Side-chain swaps in a minibinder against holo-[acyl-carrier-protein] synthase

The target was bacterial holo-[acyl-carrier-protein] synthase.

Target sequence: MAILGIGTDIVEVKRIEKLLAASREEFFSRVYAPSEVAYCLAKARPAIHLAARFAAKEAFMKALGTGWARGVGFGQIVVANDEDGRPGLEVTGKARELLDAMGPTWLWLSISHTREFAMATAVIESGVTRKRAATMRRSRNTRVTSER

Starting binder sequence: PISPFMLFLLERFASSPGDYFFKNKEEYFNAIMEYMKELAEEDAKKNGESEESLKETIEEIEKVLKELFKQQ

The predicted pose of the binder on its target:
């Protein structure tokens, strides 16, 4: 089992609030999938959840190394929750191409926030699967504080 | 003119130079400029901006990024 990349990012919620006030439509269209916008706007404080998803996207780009510099757009990296509410990453376009070039991979995501800050960590793991490694992955917990 | 979104990105990229795998600050600066030029070109096409207006926007982006890098 090998970690191929790791990235973390932290975003001040107030900066997202200011951007929403100044450039809402451009920000949504350039950064988020419609599903992410719908999810975040349904929350009591959308800016916290938008900041968390922005942090997740940039954390993933950092895990790739130079993601945005190699043609990866923010919209190619979508945060989607599974049936249990755990956030994960769905990747398309150039981001998918760069991942596929690494061979088989697993993506891991963790999000946490306060009222003032949101942060995320993204891990790209080698997809070489061992039976014990698969069992260990099932026991891993992903904390989802952005649901609040 | 630089959009609020472009300014937000410039400020974030300039404040985190060590977070990406680049050999030096000049290479990182150039990578940011290439990314921002593509954003400006997309906006220019979408909004029907003249080639002269696009050049002015790119020049403004470069000035802002240079100033942000000086503050490091």
């Amino acid at each position: 089992m090998a970690i191929l990349g790791i990235g973390t990012d932290i975003v001040e919620v107030k900066r997202i609030e200011k951007l929403l006030a100044a450039s809402r439509e451009e920000f949504f269209s350039r950064v988020y999938a419609p599903s992410e916008v719908a999810y975040c706007l349904a929350k009591a404080r959308p800016a916290i959840h938008l900041a968390a998803r922005f942090a997740a996207k940039e954390a993933f780009m950092k895990a790739l190394g130079t993601g945005w510099a190699r043609g990866v757009g923010f919209g190619q990296i979508v945060v989607a929750n599974d049936e249990d509410g755990r956030p994960g990453l769905e990747v398309t376009g150039k981001a998918r191409e760069l991942l596929d070039a690494m061979g088989p991979t697993w993506l891991w995501l963790s999000i946490s926030h306060t009222r003032e800050f949101a942060m995320a960590t993204a891990v790209i793991e080698s997809g070489v699967t061992r039976k014990r490694a698969a069992t260990m992955r099932r026991s891993r917990n992903t904390r989802v504080t952005s649901e609040r | 003119p630089i959009s609020p979104f472009m300014l937000f990105l410039l400020e974030r990229f300039a404040s985190s130079p060590g977070d990406y795998f680049f050999k030096n600050k000049e290479e990182y600066f150039n990578a940011i400029m290439e990314y921002m030029k593509e954003l400006a070109e997309e906006d220019a096409k979408k909004n029907g901006e003249s080639e002269e207006s696009l050049k002015e926007t790119i020049e403004e982006i470069e000035k802002v990024l240079k100033e942000l890098f000086k503050q490091q």

Every structure here, and every gain, loss or tie, was estimated by computation rather than measured.

With tyrosine in place of Arg12 and proline in place of Phe22, the first variant was predicted to be an inferior binder. Arg12, on the binder's first helix, had formed salt bridges with target Asp9 and Glu58. Tyrosine hydrogen-bonded to Asp9 but only rested against Glu58, while in the binder's loop, proline gave up the contact with target Thr66. Either swap could have been responsible, and the starting design remained the reference.

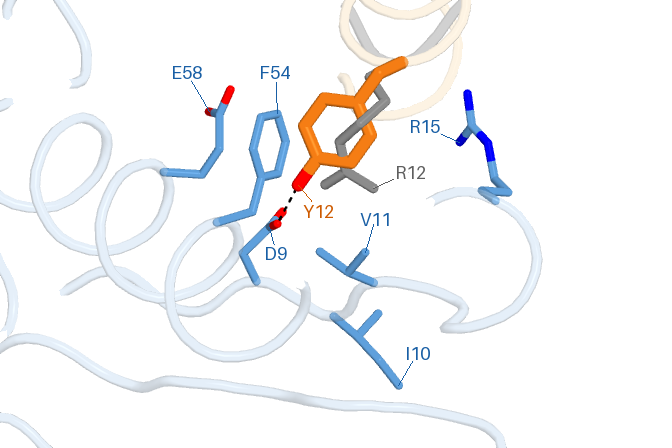
Tyrosine (orange) in place of binder Arg12 (gray), with target residues including Asp9, Phe54 and Glu58 in blue. Only one of the repeated predictions is pictured each time, with dashes for its possible hydrogen bonds; the description keeps to bonds found in a majority of the models.

The modelled interface was far less stable with tyrosine in place of Phe5, asparagine in place of Phe13 and glutamate in place of Tyr28. Binder Phe5 had nestled among target Leu19, Phe27 and Val31, and the other two rings had lain against target Trp68. The variant could not be placed reliably, so I could only infer that these greasy surfaces disfavored more polar partners.

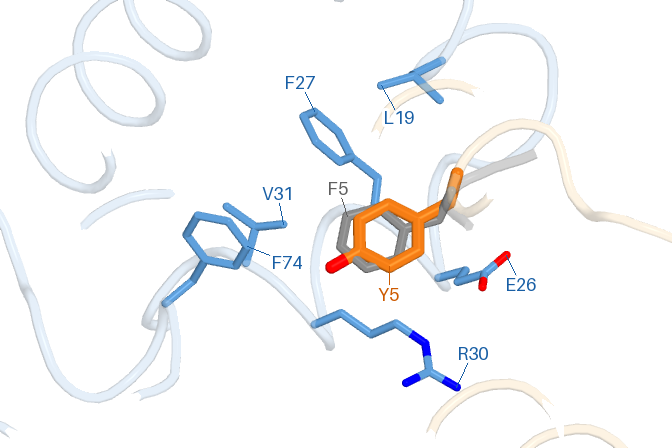
Tyrosine in place of binder Phe5, with target Leu19, Phe27, Arg30 and Val31.

Glutamine in place of Asp43, on the binder's second helix, left predicted affinity about as it was. The aspartate had paired with target Arg30 while sitting near the like charge of target Glu26. Glutamine hardly reached either, so a lost attraction may have cancelled a relieved repulsion. The swap was not kept.

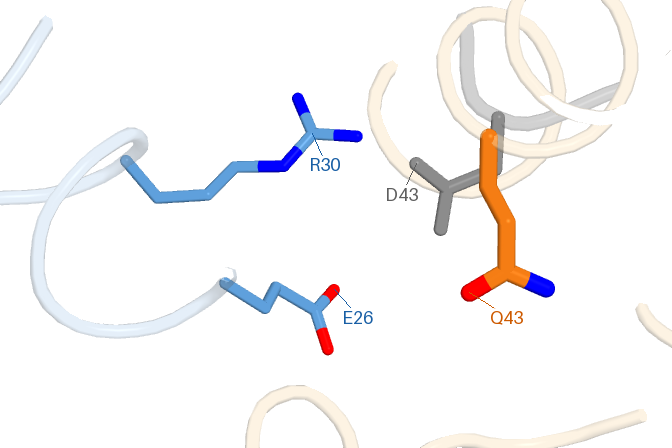
Glutamine in place of binder Asp43, with target Glu26 and Arg30.

The computed effect of tryptophan in place of Phe13 and asparagine in place of Ser16 was favorable for binding. On the first helix, Phe13 had touched only target Trp68. Tryptophan kept that contact, reached target Phe74 and hydrogen-bonded to target Glu58, something an indole NH can do and a phenyl ring cannot. Binder Asn16 found no lasting partner, making tryptophan the likelier contributor. Both swaps entered the reference.

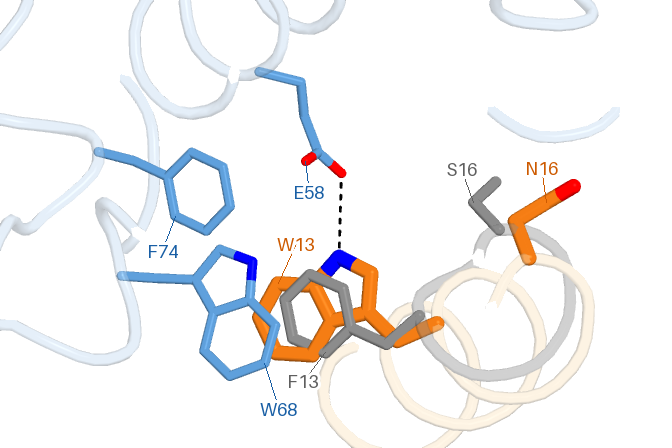
Tryptophan and asparagine in place of binder Phe13 and Ser16, with target Glu58, Trp68 and Phe74.

With alanine in place of Phe8, glutamine in place of Arg12 and proline in place of Ala31, the target was expected to be held far more weakly. No trustworthy arrangement emerged, but each swap carried a plausible cost. Alanine removed a ring that had covered target Ile16, Leu19 and Phe54, glutamine removed the charge facing target Asp9 and Glu58, and proline may have distorted the second helix beside target Trp68.

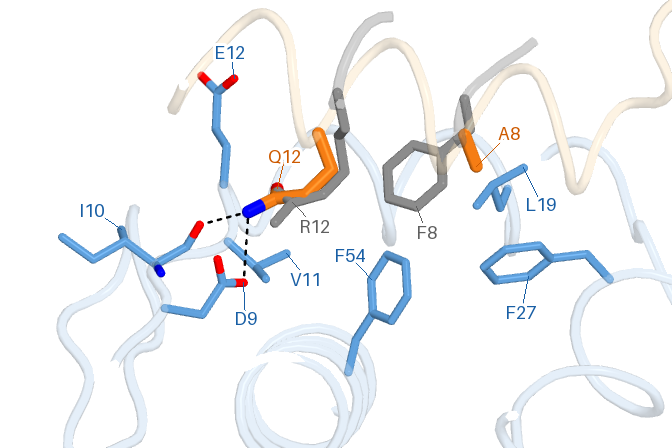
Glutamine and alanine in place of binder Arg12 and Phe8, with target Asp9, Leu19 and Phe54.

Arginine in place of Leu9 and phenylalanine in place of Ile32 left modelled affinity much lower. The arginine stayed against target Phe74 and formed a salt bridge with target Glu58, and the phenylalanine still met target Trp68. Binder Trp13, however, lost its contacts with all three. I suspected that the long, charged side chain had displaced it.

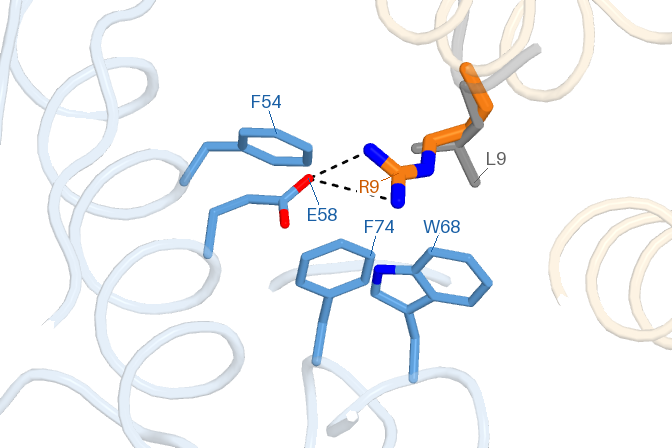
Arginine in place of binder Leu9, with target Phe54, Glu58, Trp68 and Phe74.

Phenylalanine in place of Trp13, on its own, gave a poorer binder in the prediction. The smaller ring still lay against target Trp68 but lost target Phe74 and the hydrogen bond to Glu58. Because binder Asn16 was retained, this variant isolated the value of the tryptophan, which stayed in the reference.

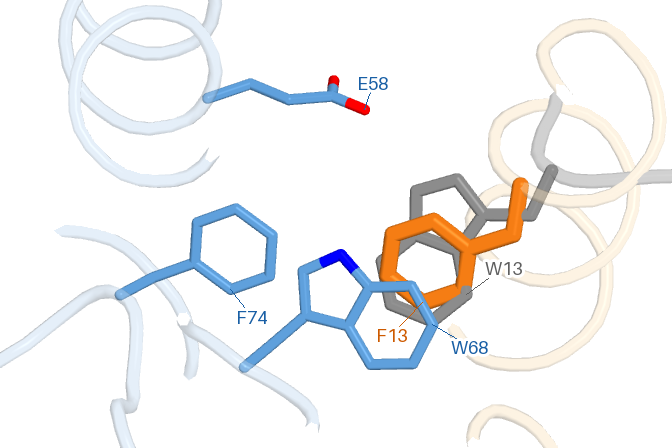
Phenylalanine in place of binder Trp13, with target Glu58, Trp68 and Phe74.

With glycine in place of Phe21, the computed interface was more stable. This loop phenylalanine had no persistent target contact in the reference, and glycine only grazed target Gly65. The larger changes were next door, where binder Tyr20 gained a backbone hydrogen bond with target Thr66 and settled against Glu58 and Gly67. Tyr20 gave up its hydrogen bond to target Trp68, and binder Phe22 left Thr66. Glycine's backbone freedom probably let the loop seat itself better, and this variant became the reference.

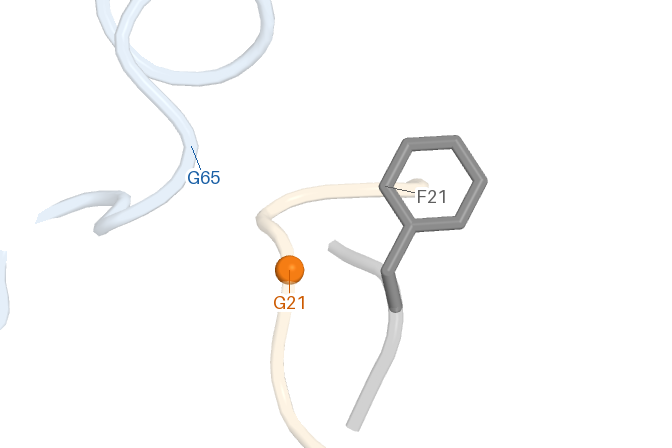
Glycine in place of binder Phe21, with target Gly65.

On this new background, phenylalanine in place of Trp13 was predicted to loosen the hold on the target greatly. Its contacts with target Glu58 and Phe74 disappeared again. In addition, binder Tyr20 no longer rested on target Glu58 and Gly67, nor binder Arg12 on target Phe54, suggesting that the tryptophan also supported its neighbors.

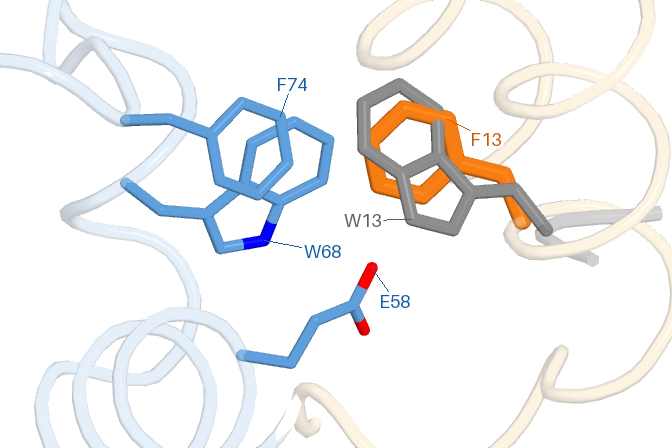
Phenylalanine in place of Trp13 in the Gly21 binder, with target Glu58, Trp68 and Phe74.

Histidine in place of Arg12, glycine in place of Asp19 and asparagine in place of Glu34 left predicted affinity higher. Histidine surrendered both salt bridges, yet hydrogen-bonded to target Asp9 and stayed against Phe54. Binder Asn16 now hydrogen-bonded to target Asp9 and Lys62. Binder position 19 only brushed Lys62 before and after, and position 34 had no regular partner. A shorter side chain at 12 or a more flexible loop may have let Asn16 engage. All three swaps were carried forward, their separate contributions unknown.

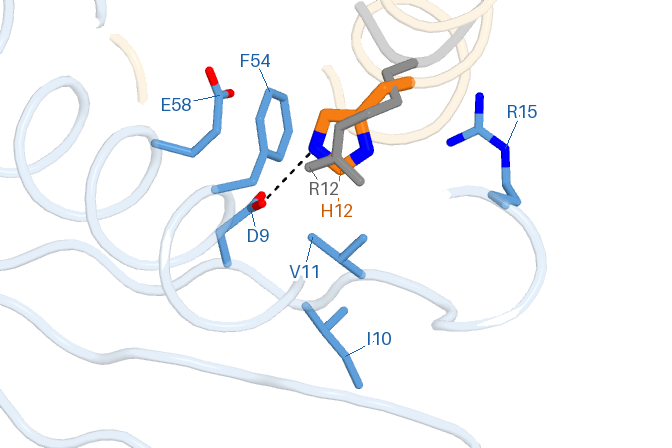
Histidine in place of binder Arg12, with target Asp9, Phe54 and Glu58.

With arginine in place of Phe22, the variant was modelled as a far inferior binder. In the reference, this loop ring lay against target Trp68 and Ala69, whereas arginine found nothing to settle on. Binder Tyr20 also lost its backbone hydrogen bonds with target Thr66 and Gly67, so the hydrophobic ring may have helped pin the loop down.

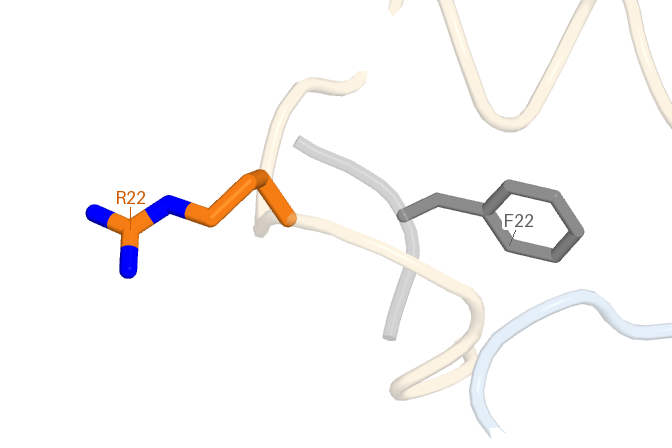
Arginine in place of binder Phe22, with the old binder overlaid on the new pose and no target residue near enough to draw.

The predicted interface was less stable with isoleucine in place of Leu9, arginine in place of Trp13 and leucine in place of Phe22. Isoleucine kept target Phe54 and Phe74, and leucine still reached target Trp68. Arginine formed a salt bridge with target Glu58 but missed Phe74, and binder Asn16 lost both hydrogen bonds. The new charge pair apparently could not make up for the losses.

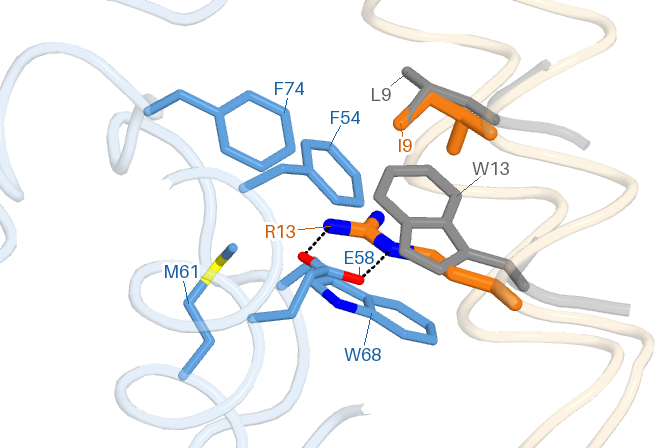
Arginine and isoleucine in place of binder Trp13 and Leu9, with target Phe54, Glu58, Trp68 and Phe74.

Methionine in place of Ile32, phenylalanine in place of Leu39 and glutamine in place of Glu42, all on the second helix, sharply weakened computed affinity. The first two kept their respective partners, target Trp68 and Arg30, but neutral glutamine could not sustain the salt bridge to Arg30. The binder's loop also lost hydrogen bonds to target Lys62 and Gly67. The missing charge may have mattered, though the contacts did not fully explain so large a drop.

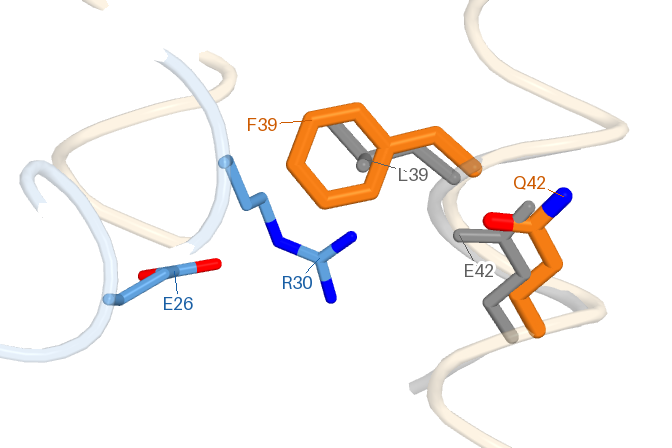
Phenylalanine and glutamine in place of binder Leu39 and Glu42, with target Glu26 and Arg30.

The modelled effect of asparagine in place of Trp13 and serine in place of Asn16 was strongly unfavorable. Asn13 still hydrogen-bonded to target Glu58 and touched Trp68, but fell short of Phe74. The shorter serine lost the bonds to target Asp9 and Lys62. Keeping a bond to Glu58 was evidently not enough once the large ring and those loop contacts were gone.

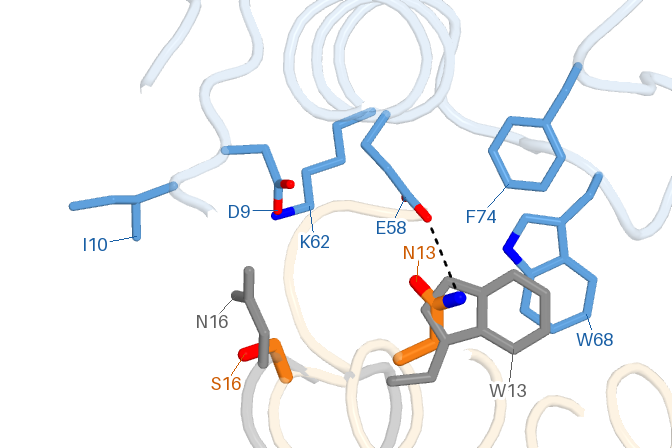
Asparagine and serine in place of binder Trp13 and Asn16, with target Asp9, Glu58, Lys62, Trp68 and Phe74.

With tryptophan in place of both Tyr20 and Ala31, and isoleucine in place of Phe22, the target was expected to be held about equally tightly. Binder Trp20 lacked the tyrosine's hydrogen bonds but added target Met61. Ile22 made no lasting contact, while binder Trp31 covered target Gly67 and Trp68. New packing may have offset the losses, and the reference was unchanged.

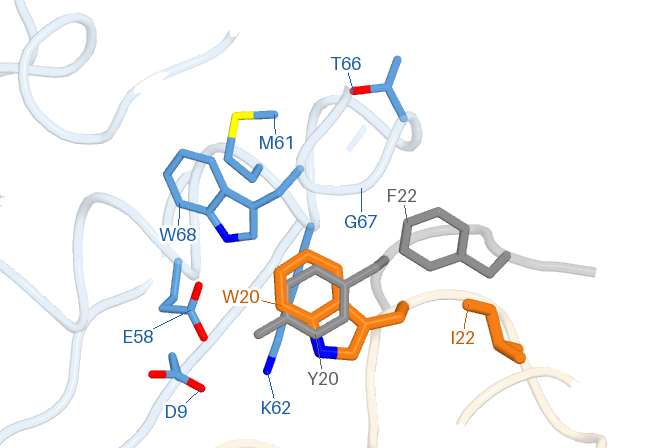
Tryptophan and isoleucine in place of binder Tyr20 and Phe22, with target Glu58, Met61, Lys62 and Trp68.

Tyrosine in place of Pro4 and asparagine in place of Tyr20 left predicted affinity lower. At the start of the first helix, the new tyrosine traded target Ala22 and Ser23 for Arg24. Binder Asn20 kept target Lys62 and the backbone bond with Thr66, but lost Glu58, Gly67 and Trp68. Position 20 probably needed a large ring to span that surface, although neither swap was tested alone.

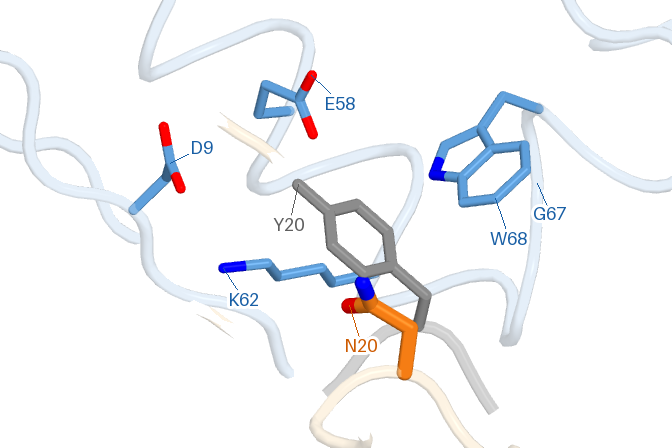
Asparagine in place of binder Tyr20, with target Glu58, Lys62, Gly67 and Trp68.

The best design overall carried histidine in place of Arg12, tryptophan in place of Phe13, asparagine in place of Ser16 and Glu34, and glycine in place of Asp19 and Phe21. It was predicted to bind far better than the start, with a confidently modelled interface.

Final binder sequence: PISPFMLFLLEHWASNPGGYGFKNKEEYFNAIMNYMKELAEEDAKKNGESEESLKETIEEIEKVLKELFKQQ

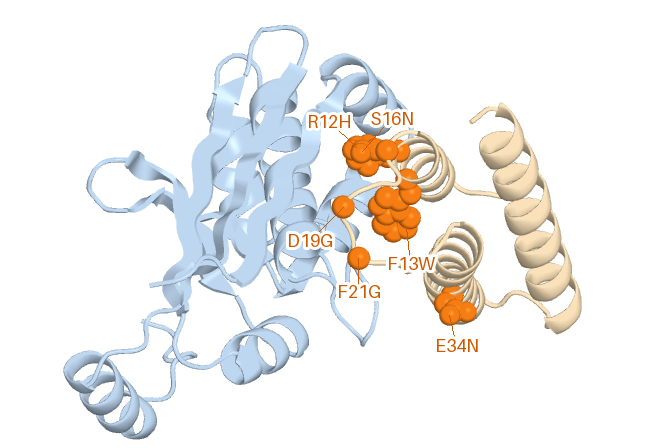
The final complex, with the target pale blue, the binder pale orange and the side chains that differ from the start as orange spheres.

The predictions favored a hydrophobic face on the binder's first helix, with Phe5, Phe8 and Leu9 covering target Leu19, Phe27, Phe54 and Phe74. The clearest preference was for tryptophan at binder position 13, which spanned target Trp68 and Phe74 while hydrogen-bonding to Glu58. Nearby, binder His12 and Asn16 supplied hydrogen bonds to target Asp9, and Asn16 to Lys62, though neither was varied alone.

In the binder's loop, the models favored a large aromatic at 20, glycine at 21 and phenylalanine at 22. On the second helix, Tyr28, Ala31, Ile32 and Tyr35 surrounded target Trp68, and Glu42 paired with target Arg30, while the charge on binder Asp43 appeared dispensable. The predictions argued against shrinking Trp13, placing arginine at 22 and, on the evidence of combined swaps, putting small or charged residues on the hydrophobic face, even where a new salt bridge formed.